How does a small helical protein hold on to a surface that mixes aromatic rings, exposed backbone and charges of both signs? Rings favor close packing, while polar groups give up their water readily only for a well-placed partner. That is the problem posed by this site on a DUF6197 family protein from Streptomyces.

The target sequence: MTPEEIDSQARQALLDAAEVIGRDGWHQGAYYSGHTYGPEADGTEAALHAPVCAIGSIRRALWGEACVPLRIWGSPQVRVALHAEKLLGDHVGACVPDWNDKRERTAEDVILAMKQTAHGE

The starting binder, 84 residues long: DEFDLKEALELFKELAKRTSDKEIRKVLKSLISLLKNKEGDKKTFKKIKALFKNAKKELKKFGSERYISDFVSLVYYFFRIIFR

Predicted complex (target, then binder):
């Protein structure tokens, strides 16, 4: 994939991620609500539909899961997701998990930031 | 060019200290053990070296448990390439 293709797909992934948050709910503190740091739970039906943080929503938009399954690590979609996270972080001026997890943060803040980032605002 | 297994092991030990999650710590200890015993092919170790170089540079960002979980998953992926 060319850098231009990665950038275009990352911006589209941010728009799709905003819709994922609207559909499934927004979460702070982990990739998805109920996430534990063992890989066995990440692909369960509950985990696939649980509320997601900003990064989790980008991932669910791209490959259906809030975390990175082993089948995805070798995929160019990982570069798309990392670029989307970087674009969002540059836009909000912060490390994305820290920004997402601020006490005053809202789902609407995250959705708006994703749309603004995707449009180059 | 030179992959340093000691450098990789020290990074895993550092991550094991930083995580509060018992299951992540168990996985990191298992990976340390497996990595010590792997006779590596040079191409796969080169990829692992690049991952560790990036992780080592960004260790302060591993304050988030999410990034520690990602790093463990990524190393496990490369481990499977080595140990097929």
């Amino acid at each position: 994939m060319t850098p231009e293709e990665i950038d275009s797909q990352a911006r589209q992934a941010l728009l799709d991620a905003a819709e994922v948050i609207g559909r499934d709910g927004w979460h702070q503190g982990a990739y998805y609500s109920g996430h534990t740091y063992g890989p066995e739970a990440d692909g369960t039906e509950a985990a696939l539909h649980a509320p997601v943080c900003a990064i989790g929503s980008i991932r669910r938009a791209l490959w259906g899961e809030a975390c990175v399954p082993l089948r995805i690590w070798g995929s160019p979609q990982v570069r798309v997701a990392l670029h989307a996270e970087k674009l969002l972080g540059d836009h909000v001026g912060a490390c994305v998990p820290d920004w997402n997890d601020k006490r005053e943060r809202t789902a609407e803040d995250v959705i708006l930031a994703m749309k603004q980032t995707a449009h180059g605002e | 060019d030179e992959f340093d297994l000691k450098e990789a092991l020290e990074l895993f030990k550092e991550l094991a200290k930083r995580t509060s999650d018992k299951e992540i710590r168990k996985v990191l200890k298992s990976l340390i053990s497996l990595l010590k015993n792997k006779e590596g092919d040079k191409k796969t170790f080169k990829k692992i070296k690049a991952l560790f170089k990036n992780a080592k540079k960004e260790l302060k960002k591993f304050g988030s448990e999410r990034y520690i979980s990602d790093f463990v998953s990524l190393v496990y992926y490369f481990f499977r390439i080595i140990f097929r």

Every structure and binding outcome here is computed, and none is measured. Each variant is compared with the baseline, the best design up to that point.

## Three charged positions

What does p.Asp21Glu/p.Asp70Asn/p.Arg80Leu do to the binder? The variant is less likely to bind, by the model, and has no reliable pose. In the baseline, Asp70 on helix 4 hydrogen-bonds to target Tyr31 and forms a salt bridge with target Arg59. Neutral Asn cannot supply that charge, a plausible cost, though loop residues 21 and 80 also touch the target.

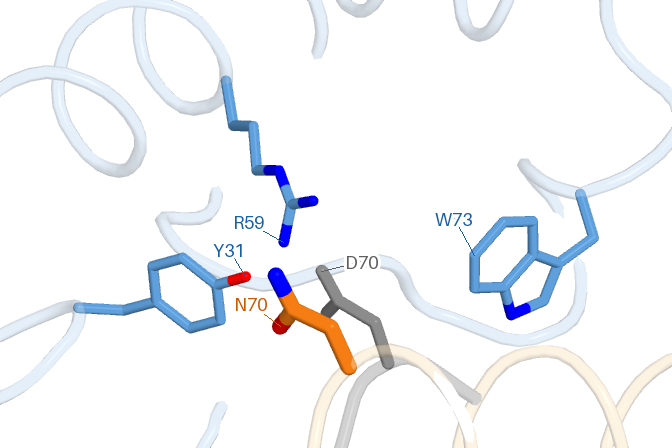
Binder p.Asp70Asn overlaid on the baseline pose near target Tyr31, Arg59 and Trp73, with the old side chain gray, the new one orange and target residues blue. Here and below, any dashes link polar atoms that lie close in one sampled model; the text goes by what most predictions agree on, which may be fewer bonds.

## Rearranging acids

How does p.Glu65Met/p.Tyr67Asp/p.Asp70Glu fare? It is predicted to diminish binding, and no dependable complex emerges. Glu70 keeps the charge but adds a carbon. Meanwhile, binder Tyr67, which hydrogen-bonds to target Glu85 and rests against Pro97, becomes an acid that Glu85 could repel.

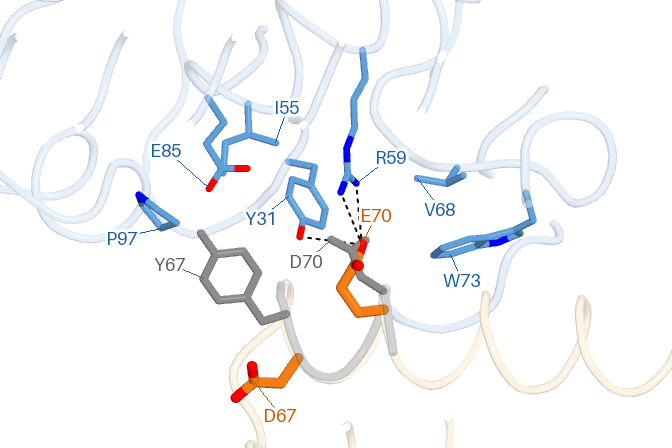
Binder p.Asp70Glu and p.Tyr67Asp with target Tyr31, Arg59, Glu85 and Pro97.

## A ring at position 70

Does p.Asp21Gln/p.Ile24Val/p.Asp70Tyr help? The model expects a weaker binder and cannot place it with confidence. Tyr70 is bulky and offers target Arg59 no negative charge. The other two substitutions alter side chains that lie against target Tyr37, so the cause may be shared.

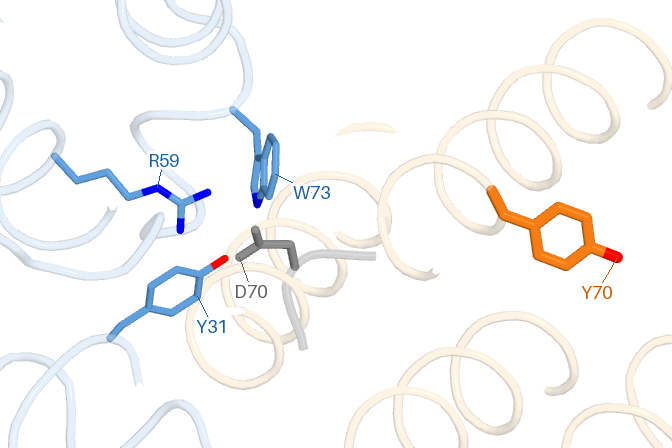
Binder p.Asp70Tyr overlaid on the baseline pose beside target Tyr31, Arg59 and Trp73.

## Two amides and a histidine

What follows from p.Arg66Gln/p.Asp70Asn/p.Tyr76His? The combination is predicted to be damaging, leaving the docking uncertain. Binder Arg66 lies along target Gly29, Ala30 and Tyr31, hydrogen-bonds to Ala30's backbone and pairs with Asp101. Neutralizing it together with Asp70 removes the charges behind both salt bridges, probably a greater loss than Tyr76's glancing contact.

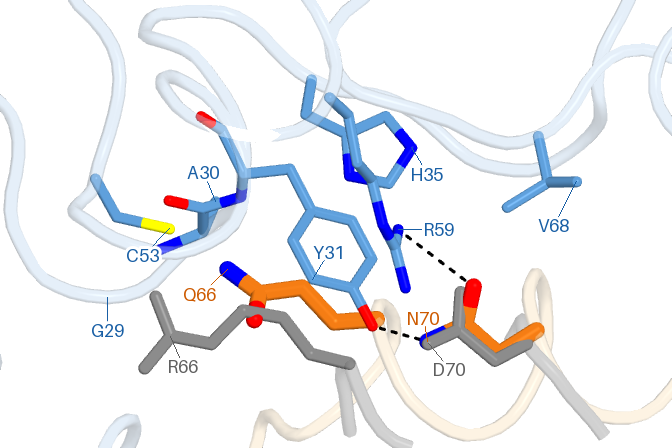
Binder p.Arg66Gln and p.Asp70Asn near target Ala30, Tyr31 and Arg59.

## Trading charge for bulk

Is p.Glu65Thr/p.Arg66Tyr/p.Asp70Ile an improvement? It is inferior by the score, with no trustworthy pose. Tyr and Ile offer packing surface, but neither can form a salt bridge with target Asp101 or Arg59. Hydrophobic bulk seems a poor replacement here.

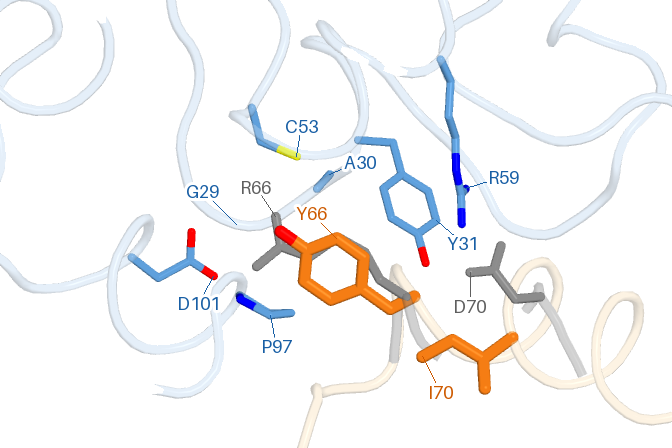
Binder p.Arg66Tyr and p.Asp70Ile with target Tyr31, Arg59 and Asp101.

## Glutamine at position 70

Where does p.Ile24Met/p.Asp70Gln/p.Tyr76Glu land? This variant is expected to be a weaker binder, its placement unresolved. Gln70 can hydrogen-bond, but it is longer than Asp and uncharged. That again suggests target Arg59 favors a compact acid, although the accompanying substitutions prevent a clean test.

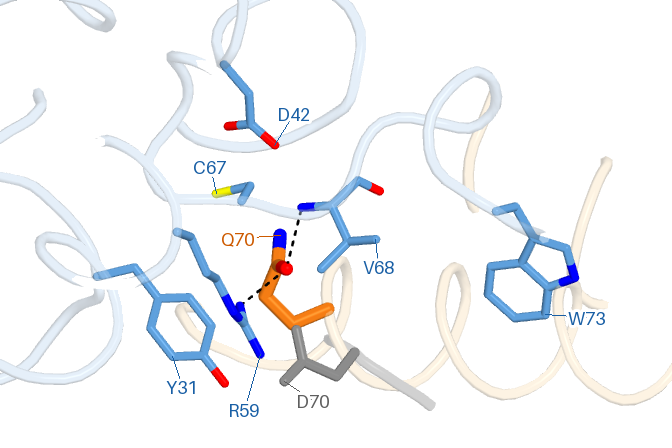
Binder p.Asp70Gln near target Tyr31, Arg59 and Trp73.

## Reversing a charge

What about p.Ile24Asp/p.Arg66Glu/p.Leu74Tyr? Binding is predicted to diminish, and the model settles on no convincing arrangement. Asp70 is intact this time, but Glu66 would bring a negative charge toward target Asp101. The binder's hydrophobic contacts from Ile24 to target Tyr37 and from Leu74 to target Trp73 may suffer too.

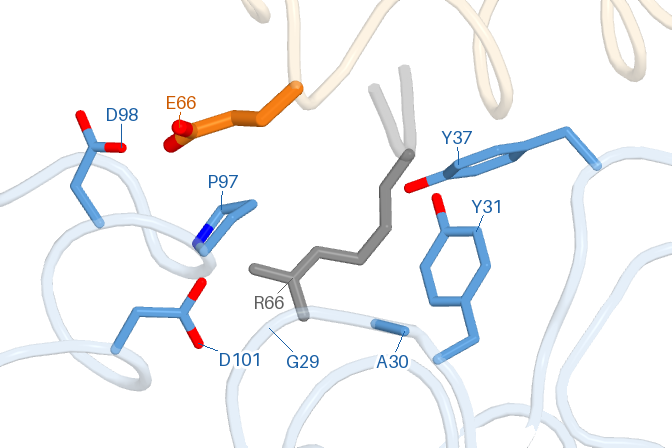
Binder p.Arg66Glu overlaid on the baseline pose near target Ala30, Asp98 and Asp101.

## Along helix 4

How does the model treat p.Arg66Gln/p.Ser69Gly/p.Tyr77Arg? It finds the variant less likely to bind and yields no credible pose. Besides giving up Arg66, the binder loses the Ser69 side chain against target Tyr37 and the Tyr77 ring against target Trp73. Glycine may also loosen the helix.

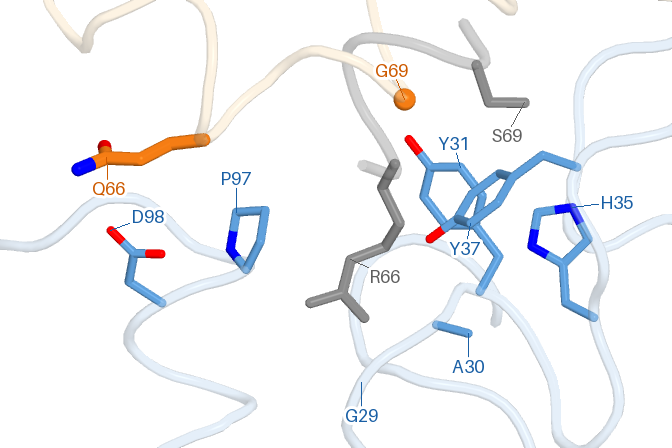
Binder p.Arg66Gln and p.Ser69Gly overlaid on the baseline pose with target Ala30, Tyr31 and Tyr37.

## Polar exchanges

What comes of p.Asp21Asn/p.Glu65Lys/p.Ser73Asn? The set is predicted to be tolerated, with about the same result, so the starting design remains the baseline. Binder Ser73's hydrogen bonds to target Val68 and Trp73 give way to Asn packing against Pro39, and positions 21 and 65 largely let go of target Tyr37. New contacts from binder Glu7 and Leu15 to target Gly74 and Trp73 may compensate.

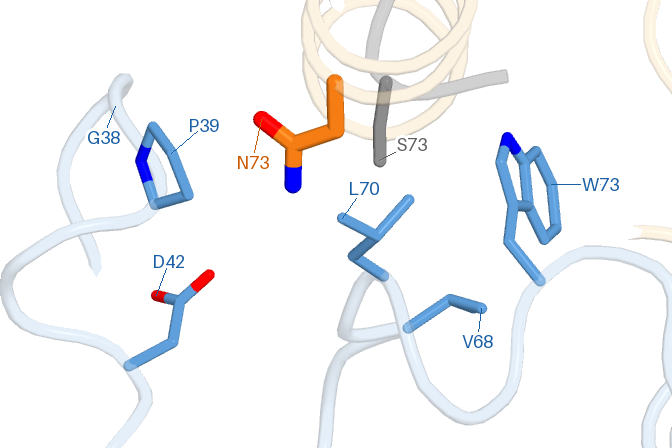
Binder p.Ser73Asn with target Pro39, Val68 and Trp73.

## Toward the N terminus

What is the effect of p.Asp1Gln/p.Arg18Leu/p.Arg25Lys? It is predicted to boost binding greatly, and all three substitutions enter the baseline. None of the old residues holds a steady contact, but Leu18 on helix 1 now packs against target Leu82, Glu85 and Lys86. A leucine suits this helical patch, since even Glu and Lys have nonpolar stems. Binder Arg66 and Tyr67 also reach target Ile55. Leu18 is the likeliest contributor, as Gln1 and Lys25 make no lasting contact, but it is never tested alone.

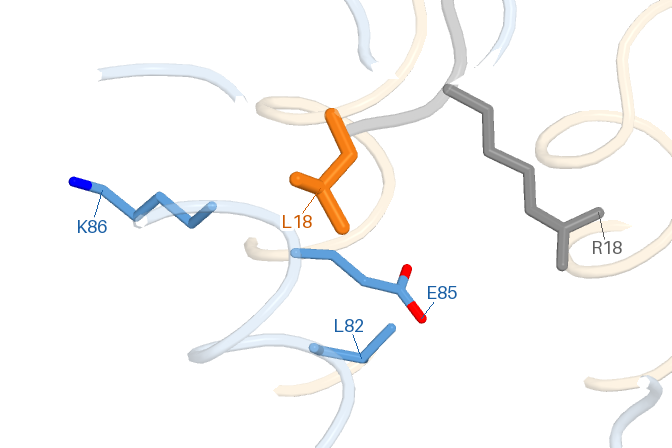
Binder p.Arg18Leu beside target Leu82, Glu85 and Lys86, with the earlier binder superimposed on the variant's pose.

## Larger side chains

Does the binder benefit from p.Ser20Arg/p.Leu59Tyr/p.Leu74Trp? The variant is far less likely to bind, by the model, and lacks a reliable pose. Binder Ser20 hydrogen-bonds to target Asp98, a geometry Arg may not reproduce, and Trp74 could crowd target Trp73. Binder Leu59 has no steady target contact, so any harm there would probably be indirect.

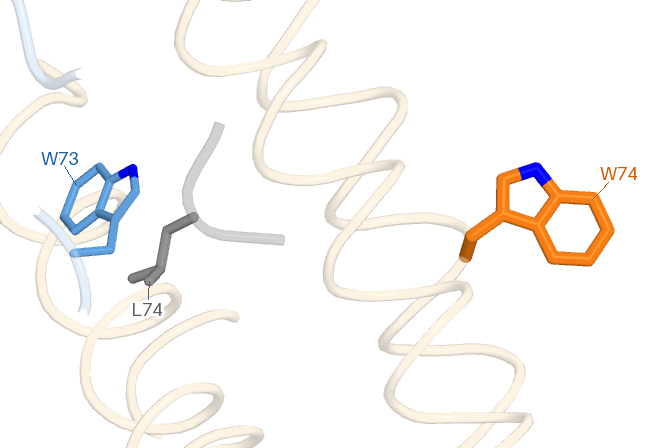
Binder p.Leu74Trp overlaid on the baseline pose next to target Trp73.

## Moving leucines

How does p.Leu11Asp/p.Leu15Gln/p.Tyr77Leu compare? It is expected to be a stronger binder and becomes the baseline. Asp11 keeps Leu11's contacts with target Trp73 and Val78, drops Arg79 and adds a hydrogen bond to Gly74's backbone, which a leucine side chain cannot make. Gln15 settles against target Leu82, while Leu77 moves from target Trp73 and Gly74 to Pro39 and Leu70.

The pose shifts as well. Binder Ala8 and Phe12 meet target Trp73 and Phe3 gains target Leu70, though Leu18 leaves Leu82. The predicted gain may belong to this whole rearrangement.

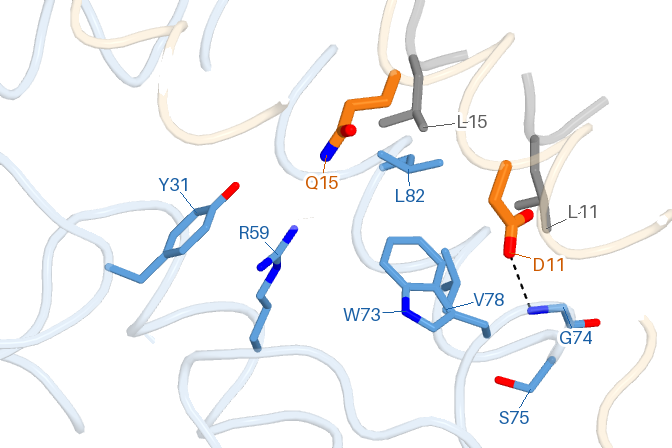
Binder p.Leu11Asp and p.Leu15Gln with target Trp73, Gly74, Val78 and Leu82.

## Redistributing aromatics

What happens with p.Phe3Val/p.Gly63Tyr/p.Ser64Tyr? The variant is inferior by the score. Val3 still touches target Trp73 but swaps Leu70 for Arg71. At the start of helix 4, binder residues 63 and 64 lose their backbone hydrogen bonds to target Asp98, and Arg66 loses its bond to target Ala30. Large rings may keep this end of the helix from seating closely.

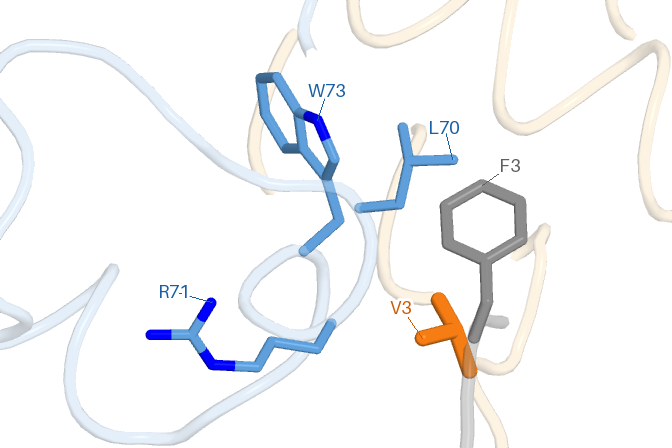
Binder p.Phe3Val near target Leu70, Arg71 and Trp73.

## Phenylalanine at position 66

How about p.Arg66Phe/p.Asp70Asn/p.Leu77Met? It is predicted to be severely damaging, with no dependable complex. Phe66 has neither the charge for target Asp101 nor a side-chain donor for Ala30, and Asn70 again gives up the charge facing Arg59. Replacing Leu77 with Met seems the milder change.

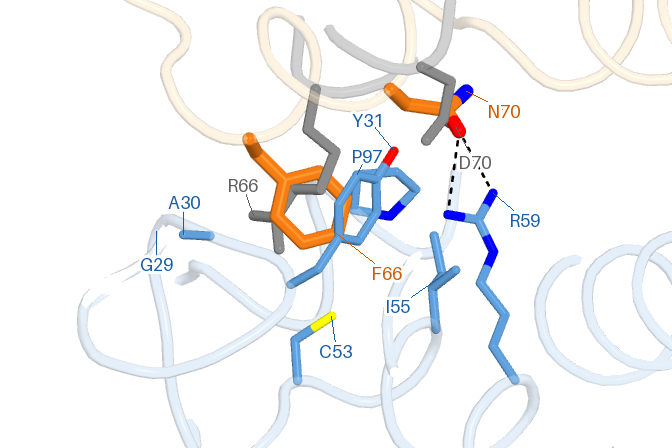
Binder p.Arg66Phe and p.Asp70Asn with target Ala30, Tyr31 and Arg59.

## Revisiting position 73

What does p.Lys6Ala/p.Ser73Asn/p.Val75Leu bring? It is predicted to be advantageous, and all three substitutions are carried forward. Binder Ser73 by now only grazes target Gly38 and Pro39. The longer Asn packs against both and hydrogen-bonds to Gly38's backbone. Binder Phe78 gains target Leu70 and Glu65 gains packing on Tyr37, while Leu74 leaves target Trp73 and Arg80 loses a salt bridge to Glu40.

Asn73 appeared earlier in a variant with no clear predicted gain, so its value may depend on the shifted pose. Ala6 and Leu75 make no steady target contact but could help by favoring helix formation.

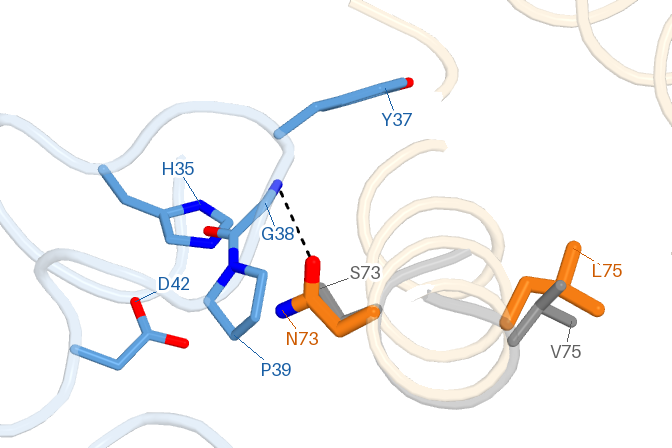
Binder p.Ser73Asn and p.Val75Leu with target Tyr37, Gly38 and Pro39.

## Proline at position 3

How does p.Phe3Pro/p.Gln15Val/p.Arg80Lys turn out? The model expects a much weaker binder. Pro3 touches target Arg71 in place of Leu70 and Trp73, and the pose shifts. Binder Phe12 leaves target Trp73, and Phe52 and Lys56 leave Tyr37. New contacts, including Val15 with target Trp73 and a salt bridge from binder Glu7 to target Arg79, apparently do not compensate. As with Val3, the missing ring may matter.

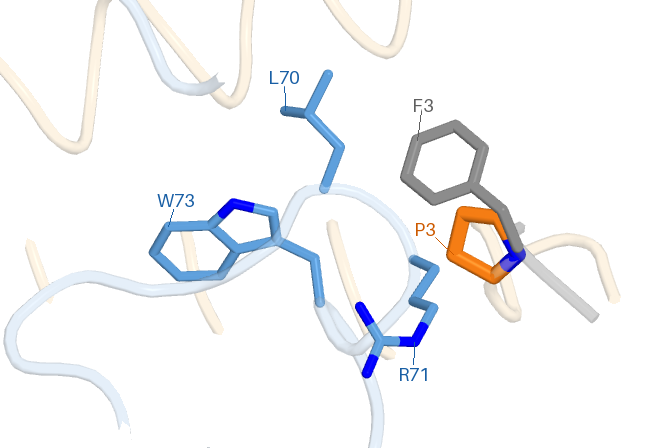
Binder p.Phe3Pro near target Leu70, Arg71 and Trp73.

## Leucine at position 11

And p.Phe3Pro/p.Asp11Leu/p.Glu65Lys? It is predicted to diminish binding sharply, with no convincing pose. The binder gives up the Phe3 ring and the side chains that hydrogen-bond to target Gly74 (Asp11) and Tyr37 (Glu65). Leu11 and Lys65 were both accommodated in an earlier design, so Pro3 or the changed context may be responsible.

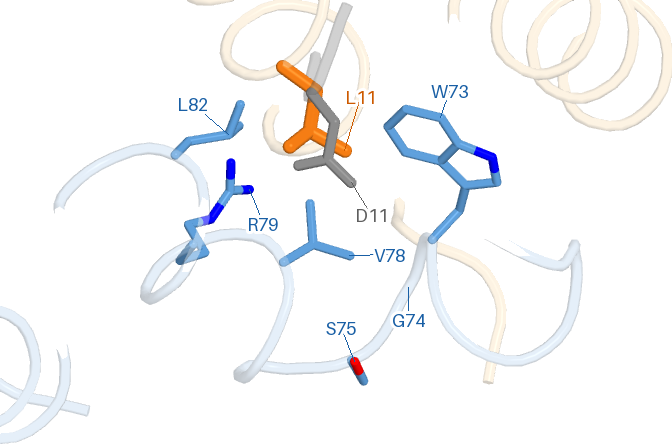
Binder p.Asp11Leu with target Trp73, Gly74 and Val78.

## What the predictions favor

The best design overall combines p.Asp1Gln/p.Lys6Ala/p.Leu11Asp/p.Leu15Gln/p.Arg18Leu/p.Arg25Lys/p.Ser73Asn/p.Val75Leu/p.Tyr77Leu. It is far superior to the start by the score, and its interface is modelled with confidence.

Its sequence: QEFDLAEALEDFKEQAKLTSDKEIKKVLKSLISLLKNKEGDKKTFKKIKALFKNAKKELKKFGSERYISDFVNLLYLFFRIIFR

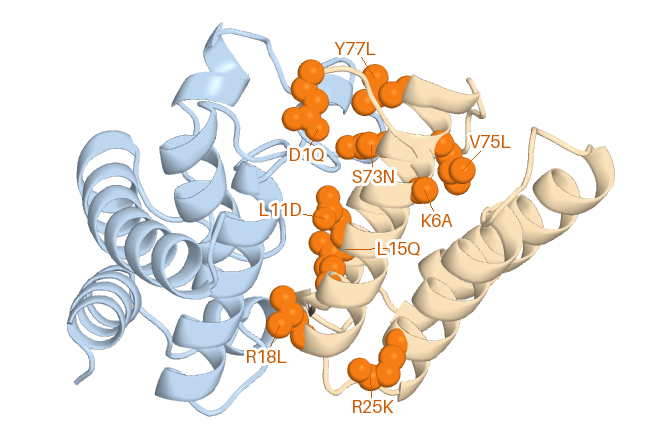
The final complex, with the target pale blue, the binder pale orange and side chains that differ from the start shown as orange spheres.

The predictions favor a polar core on binder helix 4: Arg66 for target Ala30 and Asp101, Asp70 for target Tyr31 and Arg59, and Tyr67 for target Glu85 and Pro97. Small residues at binder positions 63 and 64 appear to let the backbone reach target Asp98.

Around that core, they favor hydrophobic side chains: Leu18 against target Glu85 and Lys86, Phe3 and Phe12 against target Trp73, and Leu77 against target Pro39 and Leu70. Short polar side chains suit the exposed loop backbone, with binder Asp11 at target Gly74 and Asn73 at target Gly38.

Substitutions always come in threes, so each individual preference is an inference. Still, every variant that replaces binder Arg66, Asp70 or Phe3 is predicted to bind less well. The predictions favor keeping those residues and avoiding bulky rings at binder positions 63, 64 and 74.